# Design review: a helical minibinder against Dps

The binder covers a mostly helical surface of Dps, the DNA starvation/stationary phase protection protein, where two stretches of chain present hydrophobic side chains among charged ones. All structures and outcomes here are predictions, untested by experiment.

Target sequence: MIYETRHGLAADVRRQVIRILQAALTDALDVRLAVKQAHWNVKGEQFIALHELFDSFVTPLDDEIDTIAERIATLGGAPDGIAQSVVAGTTLSAYPKDITDGGAHLAALAERFAALGNRLRDAIDQSADLGDADTADLFTAASRLLDKSLWLLEAHLQGPSG

Starting binder, 72 residues with two helices: NDEYEEEKEELEEEMQALNAEADQQYQEIMKNGPNGKNGREQLAKLKKDYRKETAKLEKRMDELLEAWRAQQ

Co-folded model of the target and the binder:
């Protein structure tokens, strides 16, 4: 369902962009939960560093999640962020529930941040091709956040030896 | 370019050094009774100091990435 609006983009364009935004929102919410899962369950060597690193991702990711959801609303959509919808729509595999090792958590998060980052990069072109430059700019900013987060995760995977 | 890669490696090395120091302090606190008042205060200070130092590194990482993007 799409609400009436004075927004200048045509309704058909807005519907297509809303689908792109919703897919990104769903995966981002899954990653957000995965970050807290890792934060709560990491044990062992480098506990303080990893515990704090994982938690440090939350606020910047939540800001991007809000930006994506509010863009859906601006275009006349109804952003959908309930847990049941995330489970049904996520493209990410279930986060492992039986790991405590920091390296395992780093690898699991890096895989998911990379997957979300790839979705966000693809969404830049998709929304630009539909004529929504503002949404393409939004995804560019989100993609840059994910690049930094991935750098941090991968640097910690290399840390003990180097 | 070479300047970007050198600064990136320096930041990663500084982060690793901070992490190693924080891990050493954490292990010492765990040996000395982390659940008493003194242990809890030491853990809180360790977390606060670590967040402060890593925030500085993350800001420098942001600046490096922005400079790199501006040159592309």
């Amino acid at each position: 369902m799409i609400y009436e609006t004075r927004h200048g983009l045509a309704a058909d364009v807005r519907r297509q962009v809303i689908r792109i935004l919703q897919a990104a929102l769903t995966d981002a919410l899954d990653v957000r939960l995965a970050v807290k899962q890792a934060h709560w369950n990491v044990k062992g060597e480098q506990f303080i560093a990893l515990h704090e690193l994982f938690d440090s991702f939350v606020t910047p990711l939540d800001d991007e999640i809000d930006t994506i959801a509010e863009r859906i609303a601006t275009l006349g959509g109804a952003p959908d962020g309930i847990a049941q919808s995330v489970v049904a729509g996520t493209t990410l595999s279930a986060y492992p529930k039986d790991i405590t090792d920091g390296g395992a958590h780093l690898a699991a998060l890096a895989e998911r941040f990379a997957a979300l980052g790839n979705r966000l990069r693809d969404a830049i072109d998709q929304s630009a091709d539909l004529g929504d430059a503002d949404t393409a700019d939004l995804f560019t900013a989100a993609s840059r956040l994910l690049d930094k987060s991935l750098w941090l995760l991968e640097a910690h995977l290399q840390g003990p030896s180097g | 370019n070479d300047e970007y890669e050198e600064e990136k490696e320096e930041l990663e090395e500084e982060m690793q050094a901070l992490n190693a120091e924080a891990d050493q302090q954490y292990q010492e606190i765990m040996k000395n009774g982390p659940n008493g008042k003194n242990g809890r205060e030491q853990l809180a200070k360790l977390k606060k100091d670590y967040r402060k130092e890593t925030a500085k590194l993350e800001k420098r990482m942001d600046e490096l990435l922005e400079a790199w993007r501006a040159q592309q």

Target residues are marked as belonging to Dps; all others are the binder's. Each mutant is made from, and compared with, the baseline, the best design so far.

## p.Glu58Tyr

Glu58, in the second helix, forms a salt bridge with Dps Lys148. With tyrosine here, the mutant ranks better and becomes the baseline. The bridge is gone, and the ring rests against Dps Leu152. Covering that hydrophobic side chain is probably worth more than the charge pair.

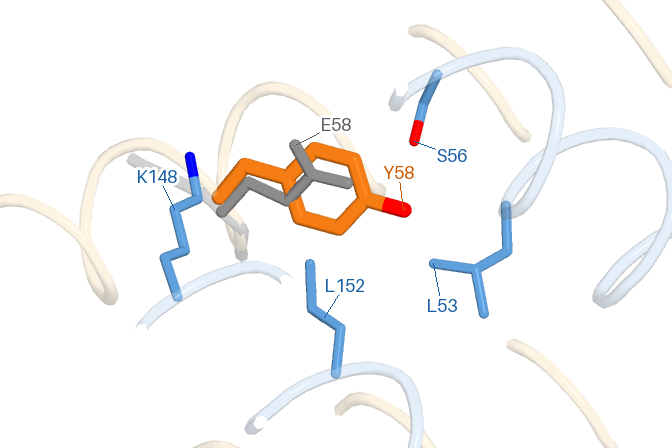
p.Glu58Tyr near Dps Lys148 and Leu152, with the old side chain gray, the new one orange and target residues blue. These views use one predicted model apiece and draw its polar contacts as dashes; some don't hold up in repeat predictions, and the text doesn't count them.

## p.Ala22Thr + p.Asp23Arg + p.Tyr50Glu

Ala22 grazes Dps Ile48, Asp23 hydrogen-bonds to the backbone of Dps Gln46, and Tyr50 lies across Dps Ile48, Ala49 and Glu52. The mutant ranks far worse and is dropped. It cannot be placed reliably on the target. Trading a ring for an acid beside Dps Glu52 is one plausible cause, though no change is isolated.

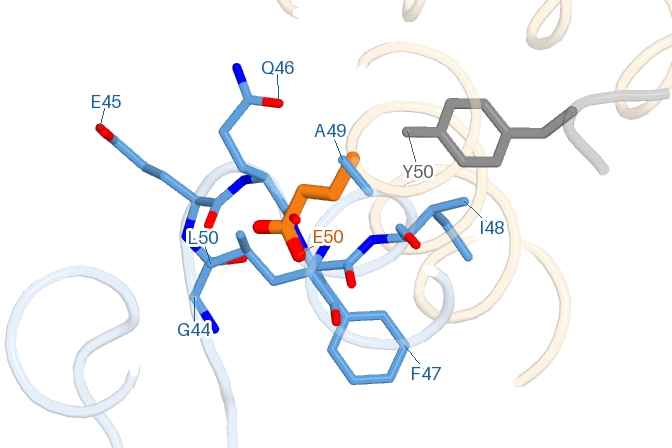
p.Tyr50Glu, laid onto the earlier design's pose, near Dps Phe47, Ile48 and Ala49.

## p.Lys8Trp

Lys8, in the first helix, lies against Dps Trp151. Tryptophan in its place underperforms badly in silico, so lysine stays. The new ring still meets Dps Trp151, but Glu12 loses its hydrogen bond to that residue, suggesting a disturbed local fit.

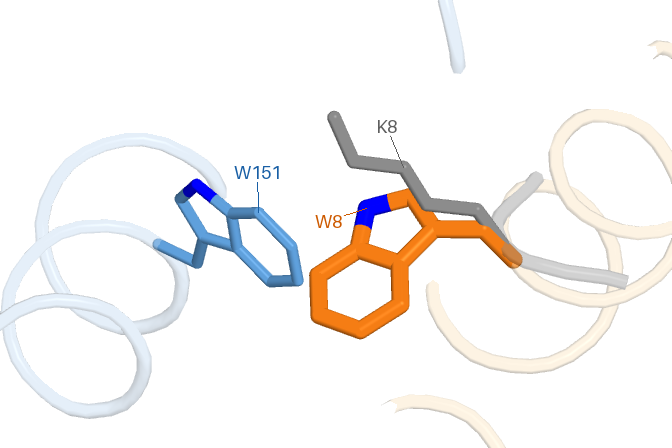
p.Lys8Trp beside Dps Trp151.

## p.Lys8Ile

The same lysine against Dps Trp151 becomes isoleucine. This mutant also ranks far worse and is discarded. The packing persists, so the contacts do not explain the drop. Since tryptophan and isoleucine both fare poorly, lysine's flexibility or charge may matter.

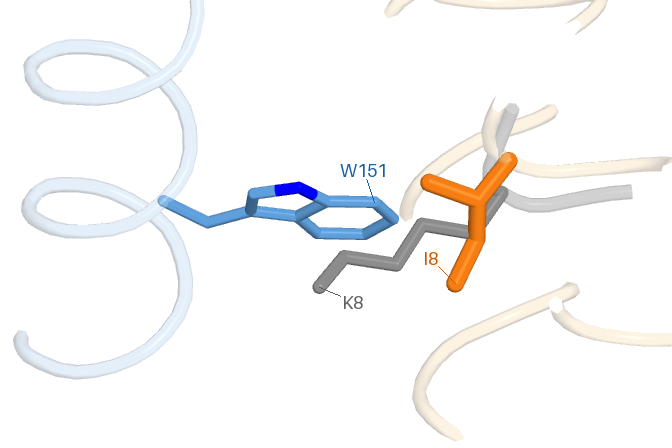
p.Lys8Ile beside Dps Trp151.

## p.Lys8Pro + p.Glu9Gln + p.Asn19Gln

Lys8 contacts Dps Trp151, Glu9 has no lasting target partner, and Asn19 touches Dps Ala49 while hydrogen-bonding to Dps His156. The combination ranks far worse, leaving the baseline in place. Gln19 keeps both partners, but Pro8 only brushes Dps Trp151. Although Leu64 gains contact there, Met15 leaves Dps Ala155, Tyr50 leaves Dps Ile48, and Asp23 loses its hydrogen bond. Proline may distort the helix and shift the interface.

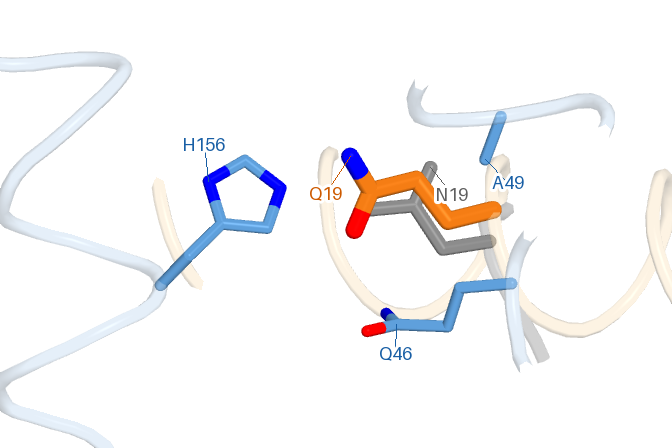
p.Asn19Gln with Dps Gln46, Ala49 and His156.

## p.Tyr4Phe + p.Asn35Asp + p.Arg69Trp

Tyr4 and the loop residue Asn35 make no consistent target contact, while Arg69 sits against the similarly charged Dps Arg144. The mutant outperforms the baseline in silico, and all three changes carry forward. Trp69 contacts Dps Arg144, and the other two stay off the interface. Replacing repulsion with an aromatic face, a good partner for arginine, is the likeliest explanation, though it is not tested alone.

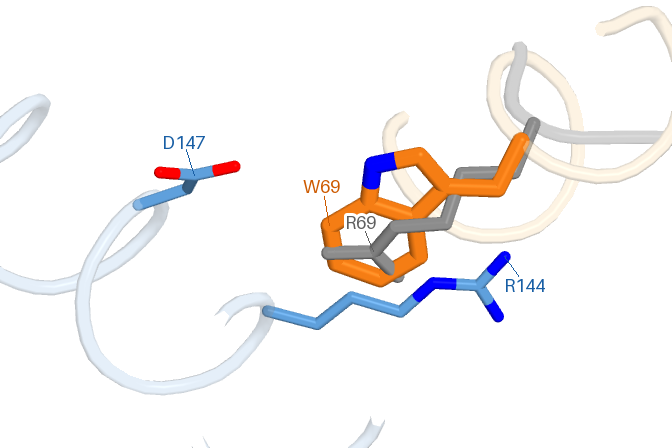
p.Arg69Trp with Dps Arg144 and Asp147.

## p.Lys8Tyr + p.Tyr26Lys + p.Tyr50Phe

Lys8 meets Dps Trp151, Tyr26 covers Dps Phe47 and Ile48, and Tyr50 spans Dps Ile48, Ala49 and Glu52. Changing them together ranks far worse, and none is kept. No reliable binding arrangement emerges. Losing Lys8 and the ring at position 26 could both contribute.

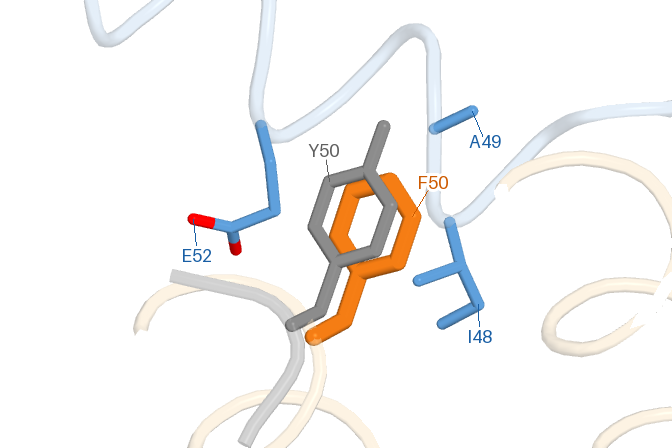
p.Tyr50Phe with Dps Ile48, Ala49 and Glu52.

## p.Glu12Leu + p.Tyr50Phe + p.Met61Ala

Glu12 hydrogen-bonds to Dps Trp151 and touches Dps Ala155, Tyr50 covers Dps Ile48, Ala49 and Glu52, and Met61 rests on Dps Trp151 and Leu152. The mutant ranks worse and is set aside. Phe50 keeps the tyrosine's contacts, but Leu12 only skims Dps Ala155, and Ala61 retains just Dps Trp151. Reduced bonding and packing around that tryptophan probably account for the decline.

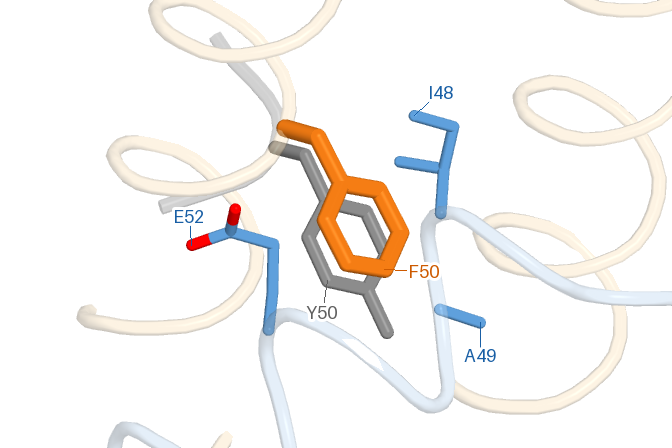
p.Tyr50Phe near Dps Ile48, Ala49 and Glu52.

## p.Tyr50Asn + p.Arg51Tyr + p.Asp62Trp

Tyr50 covers the patch around Dps Ala49, while Arg51 and Asp62 form salt bridges with Dps Glu52 and Lys148, respectively. This set underperforms heavily in silico and is dropped. Asn50 reaches only Dps Ile48, and Tyr51 disengages. Trp62 spreads over Dps Arg144, Leu145 and Lys148, and Ala22 settles against Dps Ile48, but these gains apparently cannot replace the lost ring and bridges.

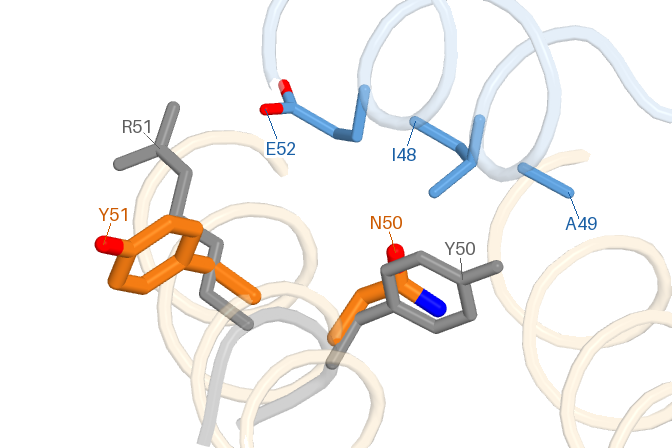
p.Tyr50Asn + p.Arg51Tyr with Dps Ile48, Ala49 and Glu52.

## p.Arg51Lys + p.Thr54Ala + p.Asp62Ser

Arg51 and Asp62 pair with Dps Glu52 and Lys148, and Thr54 has no regular target partner. The result ranks better and becomes the baseline. Both bridges disappear, yet Lys51 still touches Dps Glu52 and Ser62 hydrogen-bonds to Dps Lys148. Tyr58 now also reaches Dps Leu53 and Ser56, and Ala22 closes on Dps Ile48. The smaller side chains may together let the helices sit closer to the target.

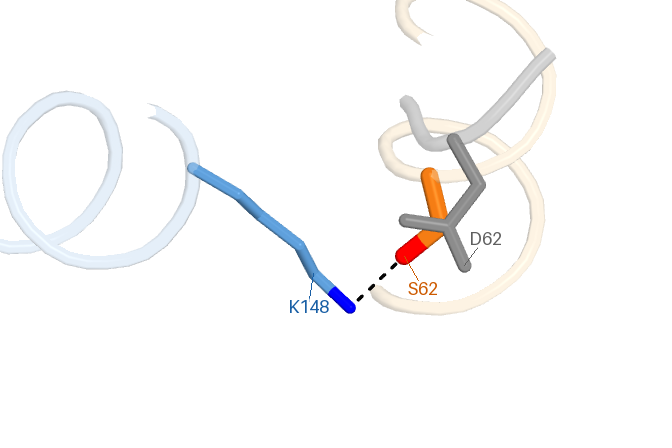
p.Asp62Ser beside Dps Lys148.

## p.Gln16Val + p.Met61Arg + p.Leu65Tyr

Gln16 touches Dps Gly159 and Pro160, Met61 covers Dps Trp151 and Leu152, and Leu65 meets Dps Lys148 and Trp151. In silico the mutant underperforms, so the baseline holds. Val16 keeps only Dps Pro160, and Arg61 only Dps Trp151. Tyr65 adds contacts, including a hydrogen bond to Dps Asp147, Phe4 reaches Dps Trp151, and Glu66 bridges to Dps Arg144 and Lys148. However, Glu12 loses its hold on Dps Trp151, which, with the lost methionine packing, may outweigh the additions.

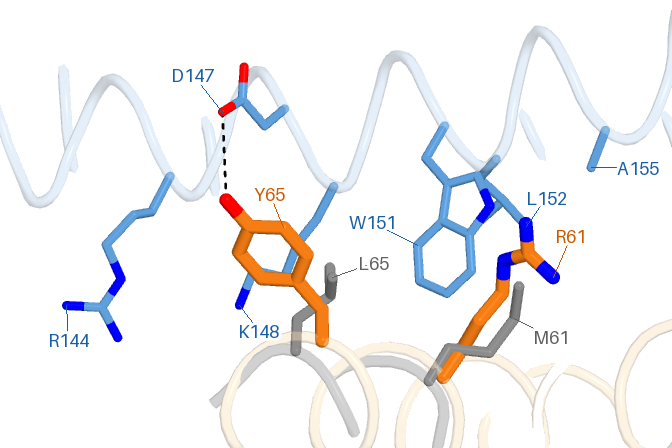
p.Met61Arg + p.Leu65Tyr with Dps Asp147, Lys148, Trp151 and Leu152.

## p.Met15Leu + p.Lys59Gln + p.Glu66Asp

Met15 lies on Dps Ala155 and His156, while neither Lys59 nor Glu66 consistently meets the target. Ranking better, this mutant takes over as the baseline. Leu15 keeps Dps His156, Gln59 stays free, and Asp66 forms a salt bridge with Dps Lys148. Trp69 extends onto Dps Asp147 and Lys148. A better fit around that lysine is a likely reason, although the individual contributions are unresolved.

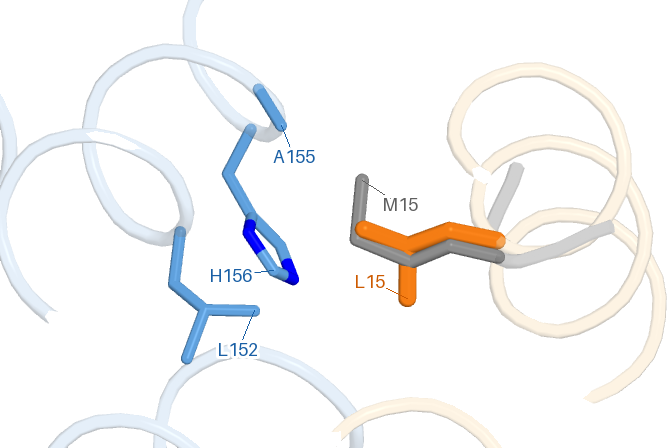
p.Met15Leu with Dps Leu152, Ala155 and His156.

## p.Lys47Ser

Lys47 lightly brushes Dps Phe47, Ile48 and His51. Serine leaves the ranking essentially unchanged and is not adopted. It only grazes Dps Ile48, consistent with a peripheral position that contributes little.

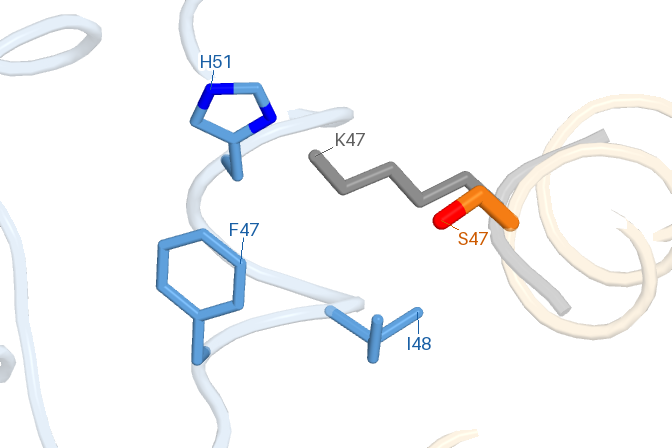
p.Lys47Ser with Dps Phe47, Ile48 and His51.

## p.Asp23Glu + p.Lys51Tyr + p.Asp66Phe

Asp23 bonds to the backbone of Dps Gln46, Lys51 touches Dps Glu52, and Asp66 pairs with Dps Lys148. The mutant ranks far worse and goes no further. Glu23 contacts Dps Glu45 instead, Tyr51 scarcely reaches Dps Glu52, and Phe66 finds no steady partner. Ala22 also loses Dps Ile48, and Trp69 loses Dps Lys148. Removing polar anchors at both ends probably loosens the modelled interface.

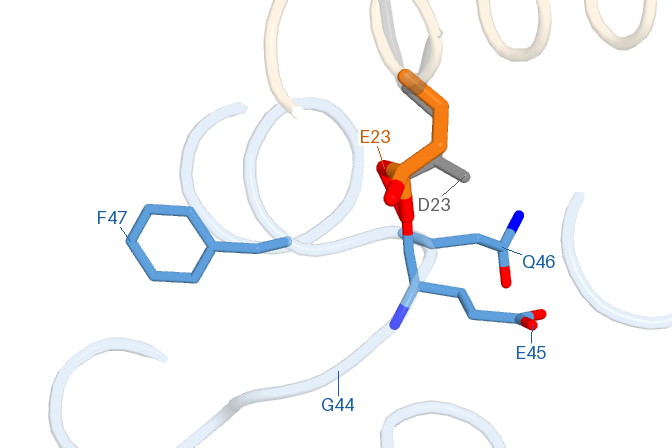
p.Asp23Glu near Dps Glu45 and Gln46.

## p.Gln16Ser

In the current baseline, Gln16 only skirts Dps Ala155, Gln158, Gly159 and Pro160. The serine mutant ranks about level, and glutamine stays. Ser16 makes no lasting target contact, suggesting that these glancing interactions are dispensable.

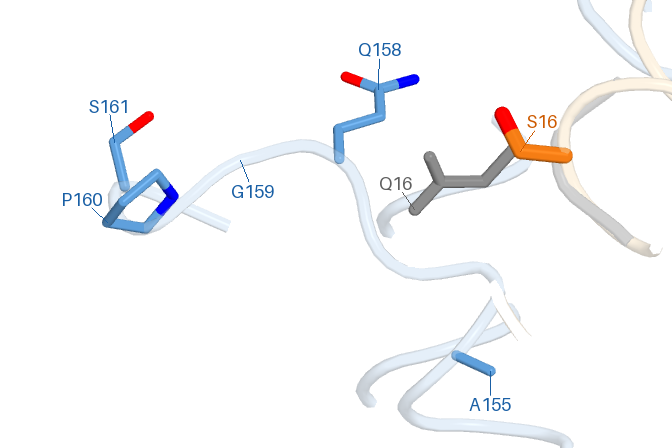
p.Gln16Ser near Dps Ala155, Gln158, Gly159 and Pro160.

## p.Asp23Glu + p.Leu65Arg + p.Asp66Lys

Asp23 bonds to the backbone of Dps Gln46, Leu65 covers Dps Lys148 and Trp151, and Asp66 bridges to Dps Lys148. The combination underperforms by a wide margin in silico and is rejected. Glu23 keeps the backbone bond this time, and Arg65 retains the packing while pairing with Dps Asp147. But Lys66 disengages, Ser62 loses its hydrogen bond, and Trp69 leaves Dps Asp147 and Lys148. Added positive charge near that lysine is a plausible cause.

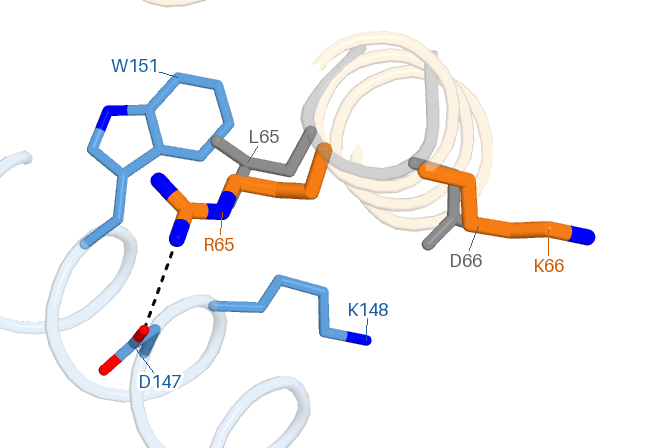
p.Leu65Arg + p.Asp66Lys with Dps Asp147, Lys148 and Trp151.

## The resulting design and what Dps favors

The best design is the baseline established by p.Met15Leu + p.Lys59Gln + p.Glu66Asp. It also carries p.Tyr4Phe + p.Asn35Asp + p.Arg51Lys + p.Thr54Ala + p.Glu58Tyr + p.Asp62Ser + p.Arg69Trp. It ranks far better than the start, and its interface is predicted with confidence.

Final sequence: NDEFEEEKEELEEELQALNAEADQQYQEIMKNGPDGKNGREQLAKLKKDYKKEAAKLYQRMSELLDAWWAQQ

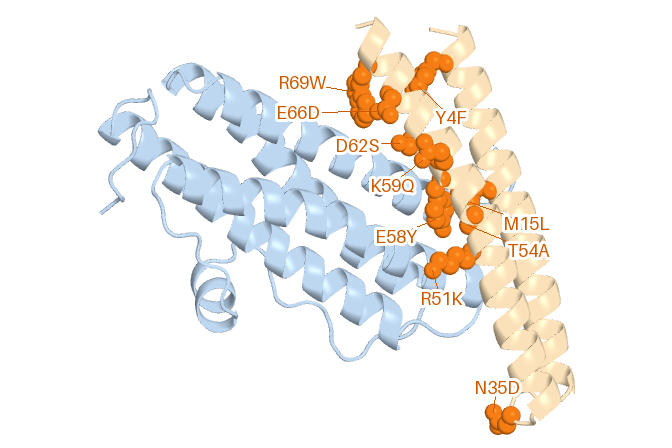
The final complex, with Dps pale blue, the binder pale orange and side chains that differ from the start as orange spheres.

Around Dps Trp151 and Leu152, the predictions favor lysine at binder position 8, a hydrogen-bonding glutamate at 12, tyrosine at 58, and nonpolar side chains at 61, 64 and 65. Nearby, Leu15 and the hydrogen-bonding Asn19 engage Dps His156. The preferences at 8 and 58 rest on single changes; the others are inferred from combinations and contacts.

Around Dps Ile48, the favored design keeps rings at 26 and 50, supported by Ala22 and Leu46, with Asp23 bonding to the backbone of Dps Gln46. At Dps Arg144 and Lys148, it offers a small polar residue at 62, a short acid at 66 and an aromatic at 69. Positions 16 and 47 each tolerate serine.

The predictions argue against replacing Lys8, removing the rings at 26 or 50, placing tyrosine at 51, or adding positive charge near Dps Lys148. They favor preserving the fit around Dps Trp151 and Ile48 over gaining new contacts at its expense.